Researcher: The target is a polyhydroxyalkanoic acid system family protein from Stenotrophomonas.

Target sequence: MSRLDIRHDHTHSPDVARSVIQEMVAKLGNSFPLKTEWVGDVLNFSGTGVKGLIELIPGQVHVTANLSFPASLMEDRVHGEIQRVLQEKLA

Starting minibinder sequence: NEPQFKPGETPEERKKRIEEMTKASKEALKYYLENSDEMTVDDVDELFRKLLRRLRKEGFTEEELKDIIKEFKKLKKKFKKRKKLKKLLKN

Co-folded model of the target and the binder:
């Protein structure tokens, strides 16, 4: 079982943050397909061996996820992609 | 090579563990390779190499890996055909 916990501070509007998060999840879905559902400011996502959420907090995005075998084999790819998108799009 | 057991594991418990991990491996390979548009052939090979490394670490024998390897070869062939068709349709 692999666990991701990423907090990213930013100064963007909630609309920009939501758009970036939607793009990020779409990119992750290209590596392993995900189902997503927005509940207020929380984007829930799940797939084969993947379950997590992304919370939009004022000035911060908080990503948490659990990756079970065999999706845990992709942890480094997933972690790096999340960090890259947040750093490039929500600097 | 000889079957490897976890500490205190019975033969029946090992058999169940191998069967469950084999099923999970095959299901995940099918899901990722059939539904991922952004993975390259190199990405697919890397994923499978990591999967085999993990299964060997979990105590799989080479005989126990044969069915998973056969399934991967079949799925990779379909994946390569799908990628080639998409390239032709874009041109």

Modeller: All structures and binding effects described here are computed, not measured.

Researcher: The starting design is our baseline, and the first mutation is I to L at position 68, in the binder's third helix. What happens?

Modeller: The baseline has no reliable placement on the target, so the contacts of I68 are unknown. The swap is predicted to be tolerated, with no gain, and the baseline stays. The mutant's placement is also uncertain.

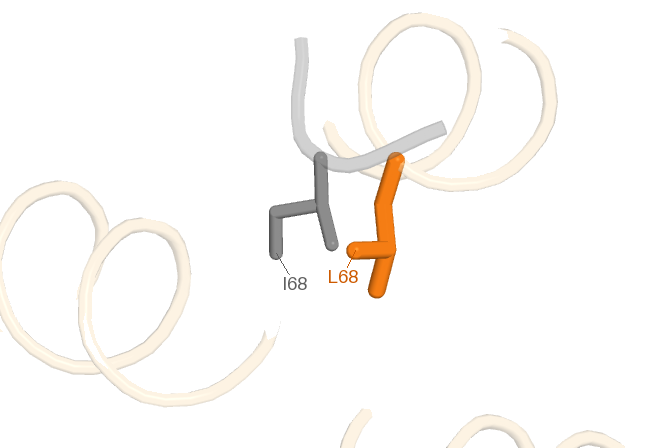
I to L at binder position 68, with the old side chain gray and the new one orange; target residues, blue in close-ups, are too distant to appear. Dashes in these pictures mark polar contacts in a single prediction; the text goes by what most predictions agree on, which may be fewer bonds.

Researcher: What about M to L at position 21, in the first helix?

Modeller: No partners can be assigned to M21 in this baseline. By the model, the mutant is less likely to bind, so methionine stays. Leucine is branched and less flexible, but without a dependable complex the cause remains open.

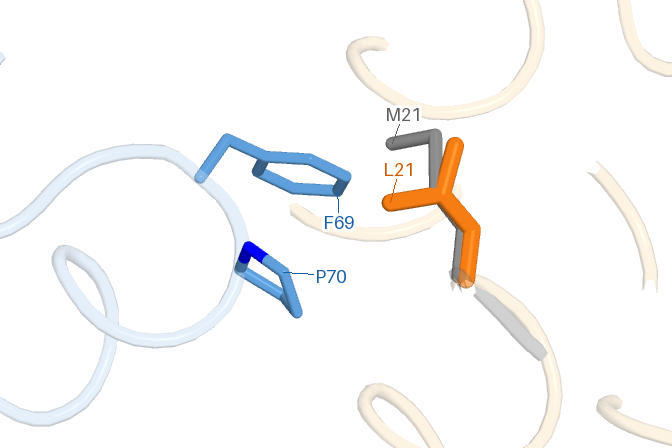
M to L at position 21, with target F69 and P70 and the old binder overlaid on the new pose.

Researcher: And L to I at position 51, in the second helix?

Modeller: What L51 touches is likewise unknown. The mutation is predicted to be damaging and is dropped. It moves the side chain's branch closer to the backbone, though there are no trustworthy contacts to explain the result.

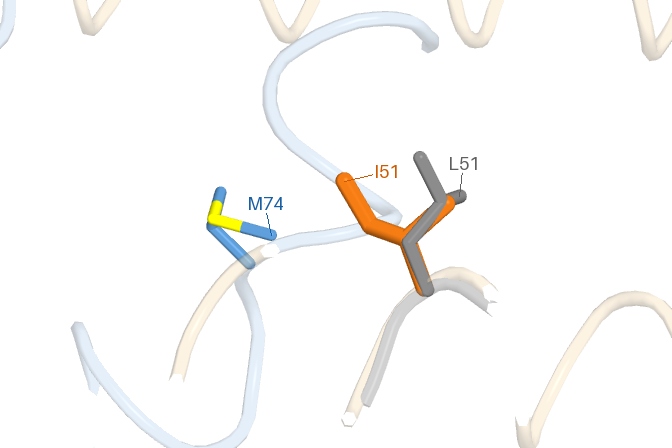
L to I at position 51, with target M74 and the old binder overlaid on the new pose.

Researcher: How does L to Y at position 51 compare with the baseline?

Modeller: Replacing that same leucine with tyrosine is also predicted to be damaging. The binder still has no settled position, so I cannot separate the effect of the ring from that of its hydroxyl.

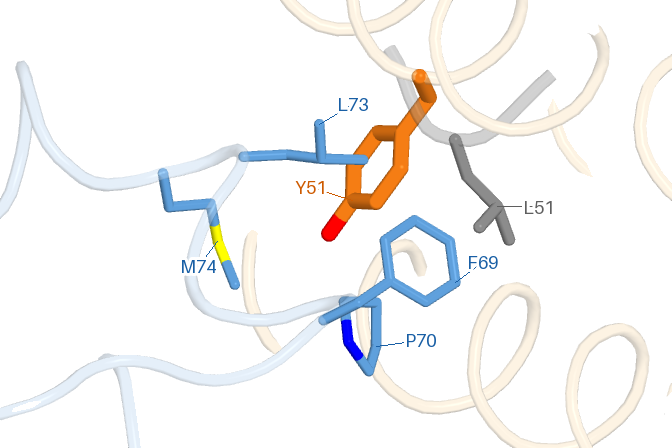
L to Y at position 51, with target F69, P70, L73 and M74.

Researcher: What does R to K at position 54, in the same helix, do?

Modeller: The partners of R54 are undetermined. Lysine is predicted to be tolerated but brings no advantage, so arginine remains. The positive charge is conserved, and the complex stays unresolved.

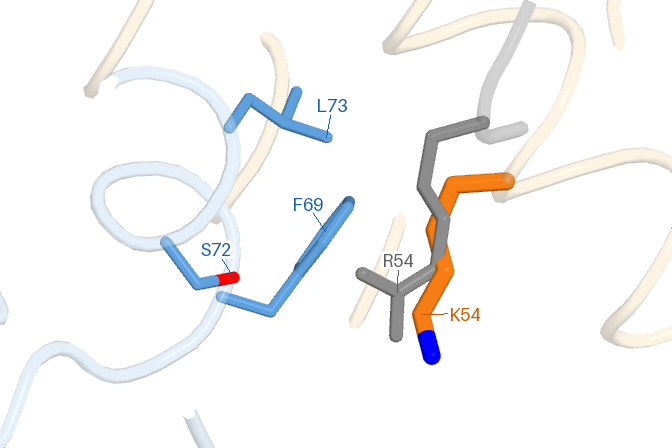
R to K at position 54, with target F69, S72 and L73.

Researcher: And K to Y at position 50, a helical turn earlier?

Modeller: K50 has no dependable contacts either. The model makes this mutant less likely to bind, and it is set aside. An aromatic ring replaces a charge, but no clear binding arrangement emerges to suggest why that hurts.

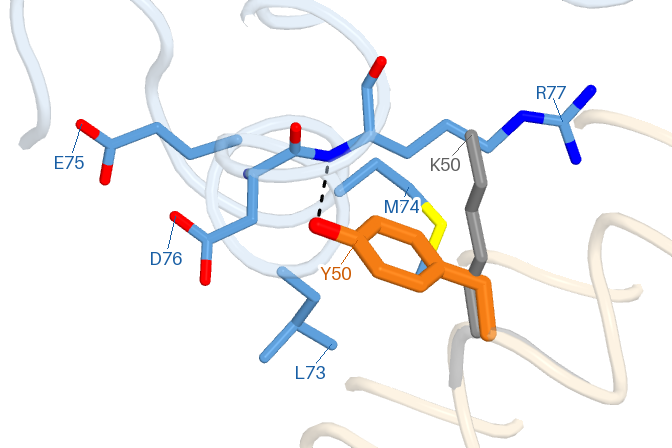
K to Y at position 50, with target L73 through R77 and the old binder overlaid on the new pose.

Researcher: What about E to D at position 38, in the loop between the binder's first two helices?

Modeller: The contacts of E38 are unknown. This mutation is predicted to be advantageous and enters the baseline. The binder now takes a well-defined position, with D38 making a salt bridge and a backbone hydrogen bond to target R77. Aspartate is one carbon shorter than glutamate and may hold the same charge in a better place.

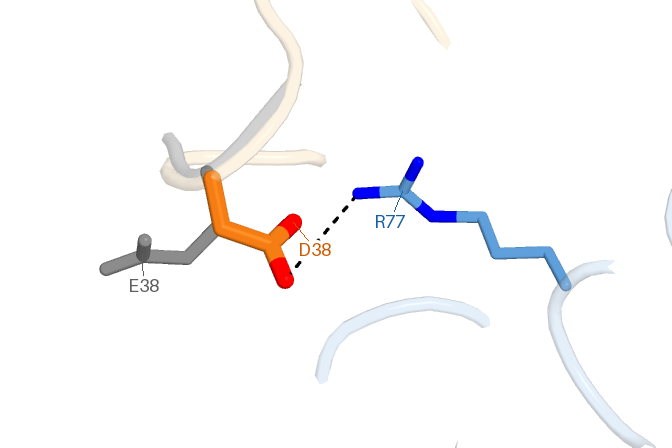
E to D at position 38, with target R77 and the old binder overlaid on the new pose.

Researcher: In this baseline, A28 in the binder's first helix rests against target P70. What follows from A to R at position 28?

Modeller: It is predicted to be severely damaging, so alanine stays. The binder can no longer be placed reliably. A long, charged side chain probably suits the nonpolar surface around that proline poorly.

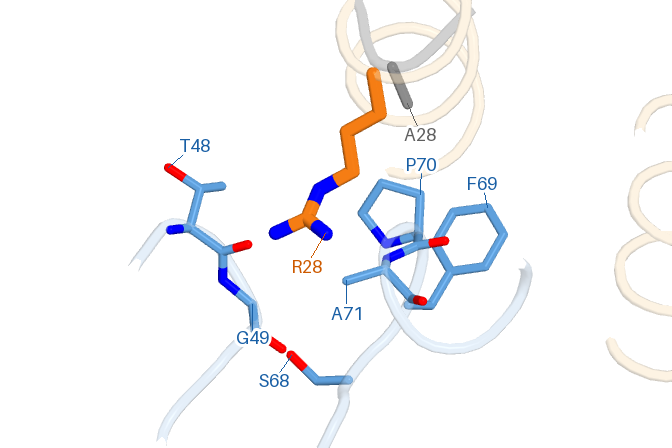
A to R at position 28, overlaid on the earlier design's pose, with target residues including F69, P70 and A71.

Researcher: Binder D43, in the second helix, forms a salt bridge with target R77. How does D to N at position 43 fare?

Modeller: The mutant is less likely to bind, by the model, and is not kept. Its placement becomes uncertain. Asparagine has nearly the shape of aspartate without the charge, which suggests that the attraction to arginine matters.

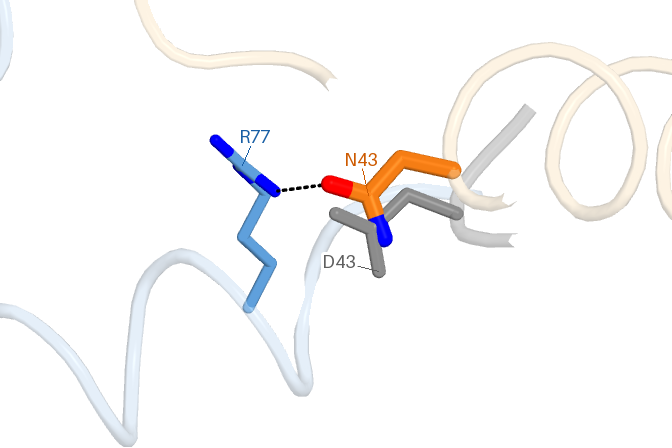
D to N at position 43, with target R77.

Researcher: Binder L51 now lies against target F69 and L73. What about L to F at position 51?

Modeller: Phenylalanine is predicted to be tolerated, leaving the baseline unchanged. It keeps both partners and reaches target P70, while binder L47 loses contact with target L73. The gain and loss may cancel. The earlier substitutions here were in a different baseline, so they are not a clean comparison.

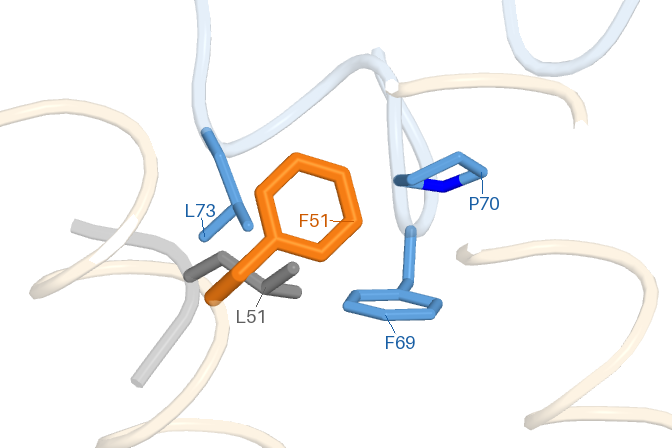
L to F at position 51, with target F69, P70 and L73.

Researcher: Binder M21 also touches target F69. What does M to R at position 21 do?

Modeller: That is predicted to be damaging, and methionine is retained. The complex loses its clear arrangement. Since leucine also fares poorly, the site may prefer a side chain that is both nonpolar and flexible against the aromatic ring.

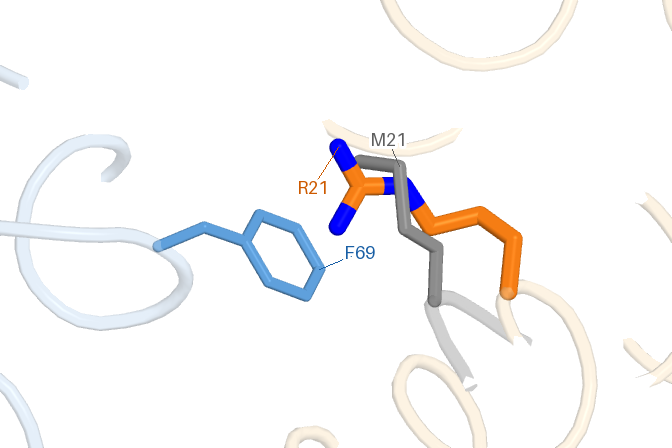
M to R at position 21, with target F69.

Researcher: Returning to the binder alanine that meets target P70, what about A to F at position 28?

Modeller: By the model, this mutant is more likely to bind, and it becomes the baseline. F28 touches target M74 as well as P70. Binder Y32 gains a hydrogen bond to target R77 and leaves target F32, while binder L47 loses target L73. The ring probably covers nonpolar surface that alanine cannot reach, which suggests that size alone is not arginine's problem here.

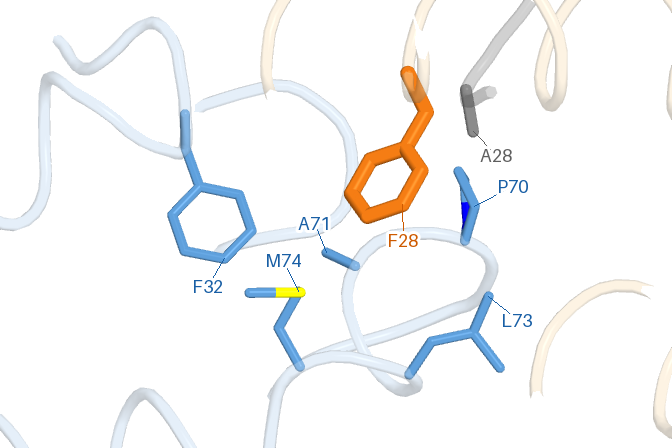
A to F at position 28, with target F32, P70, A71, L73 and M74.

Researcher: Binder L47, in the second helix, sits against target M74. What happens with L to K at position 47?

Modeller: The mutant is far less likely to bind, according to the model, and is discarded. No dependable placement remains. Lysine presumably brings a charge into a hydrophobic contact, where shedding its surrounding water is costly.

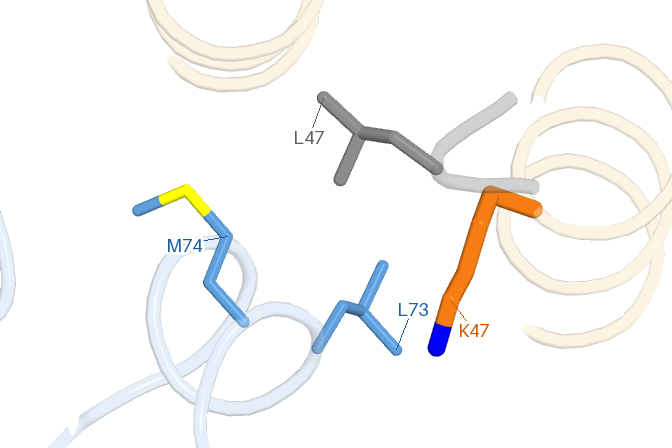
L to K at position 47, with target L73 and M74.

Researcher: Binder Y32, in the first helix, touches target S31 and M74 and hydrogen bonds to R77. What about Y to I at position 32?

Modeller: It is predicted to be strongly advantageous and is carried forward. I32 keeps only the contact with target M74, but binder F28 and L47 both now reach target L73. The smaller side chain may let the nonpolar surfaces fit together more closely, outweighing the lost hydrogen bond.

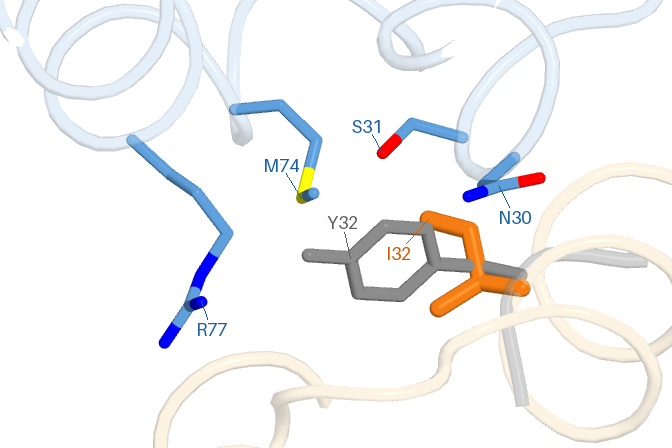
Y to I at position 32, with target N30, S31, M74 and R77.

Researcher: In the binder's loop, S36 only grazes target N30. How does S to Q at position 36 turn out?

Modeller: The model rates it more likely to bind, so glutamine joins the baseline. Q36 hydrogen bonds to target S31, and binder F28 picks up target A71, although the salt bridge between binder D38 and target R77 disappears. Glutamine's extra length probably brings a polar group within reach of the target serine.

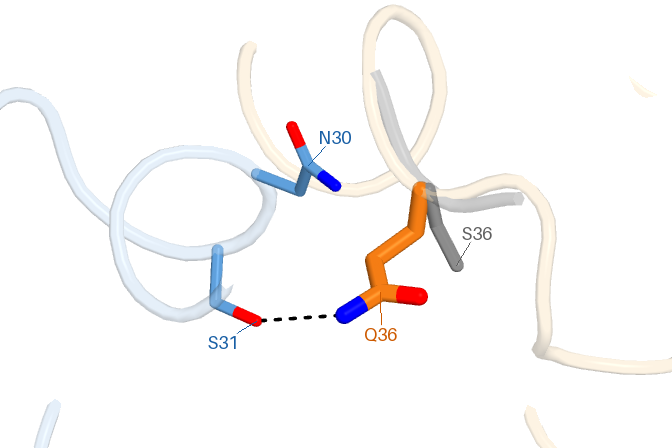
S to Q at position 36, with target N30 and S31.

Researcher: With that glutamine bonded to target S31, what does Q to M at position 36 do?

Modeller: It is predicted to be highly damaging, and glutamine stays. M36 lies against target S31, M74 and R77, and binder D38 regains its salt bridge. However, the hydrogen bond is gone, and binder A24, F28 and Y31 lose target P70, A71 and N30, respectively. Methionine may draw the loop into an arrangement that seats the first helix less well.

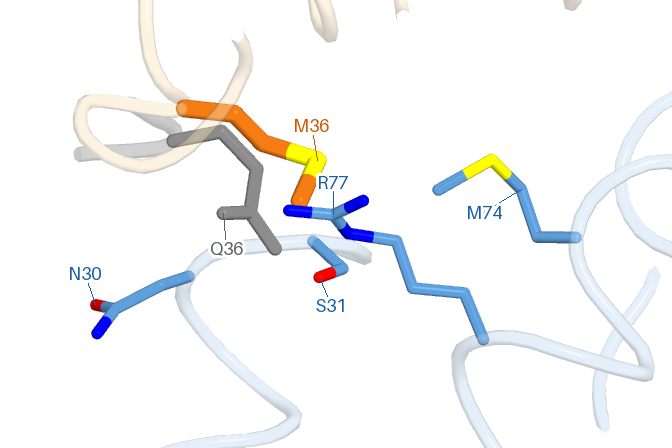
Q to M at position 36, with target N30, S31, M74 and R77.

Researcher: Binder Y31, in the first helix, hydrogen bonds to the backbone of target G29 and lies along N30, S31, F32 and P33. What about Y to V at position 31?

Modeller: This mutant is less likely to bind, by the model, so tyrosine is kept. V31 touches only target S31 and P33, and binder F28 loses target A71. Valine has no hydroxyl for the backbone bond and seems too short to span this stretch.

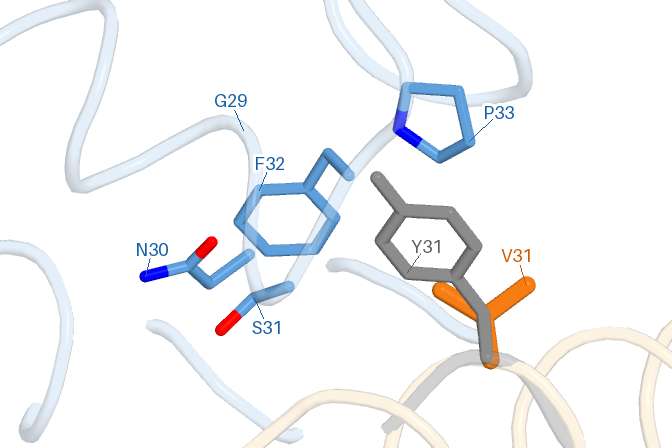
Y to V at position 31, with target G29, N30, S31, F32 and P33.

Researcher: In the current baseline, binder I32 contacts target S31 and M74. And I to L at position 32?

Modeller: Leucine is predicted to be tolerated, without displacing the baseline. It keeps both contacts, though binder F28 loses target A71 and L73. A medium-sized nonpolar side chain appears to matter more here than its exact branching.

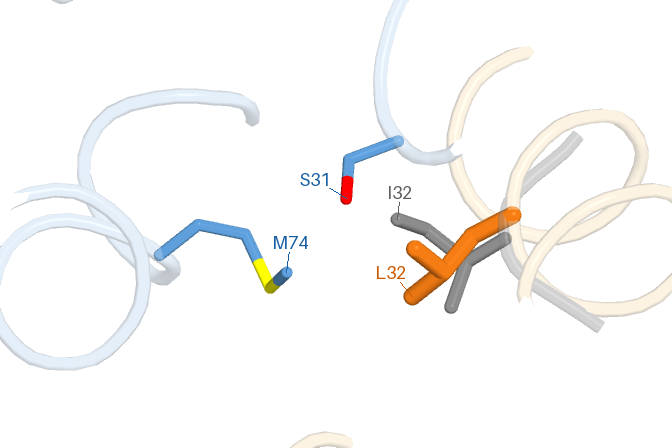
I to L at position 32, with target S31 and M74.

Researcher: Starting from the same isoleucine and its contacts, what about I to D at position 32?

Modeller: Aspartate is predicted to be very damaging and is rejected. D32 forms a salt bridge with target R77 but gives up S31 and M74. Binder F28 loses target A71 and L73, and binder L47 also loses L73. The new charge pair apparently cannot compensate for the disrupted hydrophobic packing.

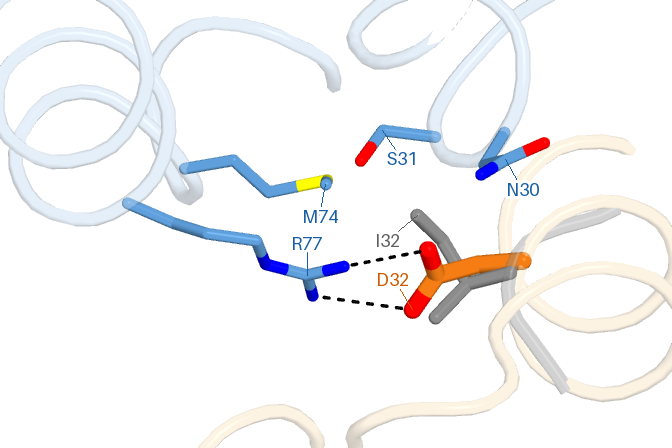
I to D at position 32, with target N30, S31, M74 and R77.

Researcher: Which design comes out best overall?

Modeller: The one combining E to D at position 38, A to F at position 28, Y to I at position 32 and S to Q at position 36. By the model, it is far more likely to bind than the starting design, and its predicted interface is well defined.

Final sequence: NEPQFKPGETPEERKKRIEEMTKASKEFLKYILENQDDMTVDDVDELFRKLLRRLRKEGFTEEELKDIIKEFKKLKKKFKKRKKLKKLLKN

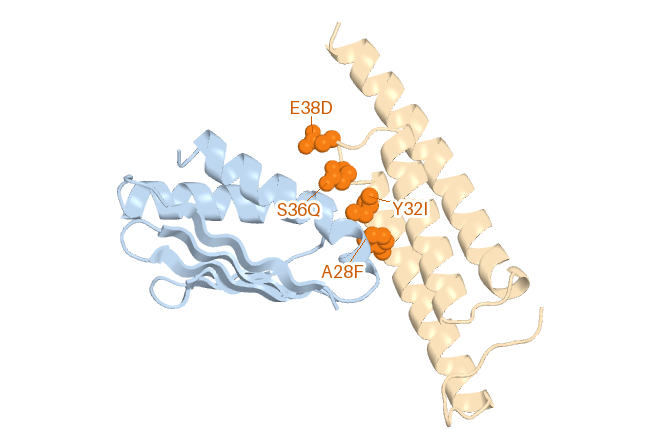
The whole final complex, with the target pale blue, the binder pale orange and the side chains that differ from the start as orange spheres.

Researcher: What does this target want from a binder?

Modeller: The predictions favor nonpolar coverage of target F69, P70, A71, L73 and M74. On the binder, that means an aromatic ring at position 28, isoleucine or leucine at 32, leucine at 47, methionine at 21, and leucine or phenylalanine at 51. Binder A24, R54 and L55 also line this patch.

Beside it, they favor specific polar partners. Tyrosine at binder position 31 spans target G29 through P33 and bonds to the backbone, while glutamine at 36 reaches target S31. Aspartate at 43 pairs with target R77. Aspartate is also favored over glutamate at 38, although its salt bridge does not persist in the final design.

The predictions argue against positive charges at binder positions 21, 28 and 47, and against aspartate or bulky tyrosine at 32. They also disfavor neutralizing position 43 or putting nonpolar side chains in place of the hydrogen-bonding ones at 31 and 36. A new contact, even a salt bridge, needs to be weighed against the packing it disturbs nearby.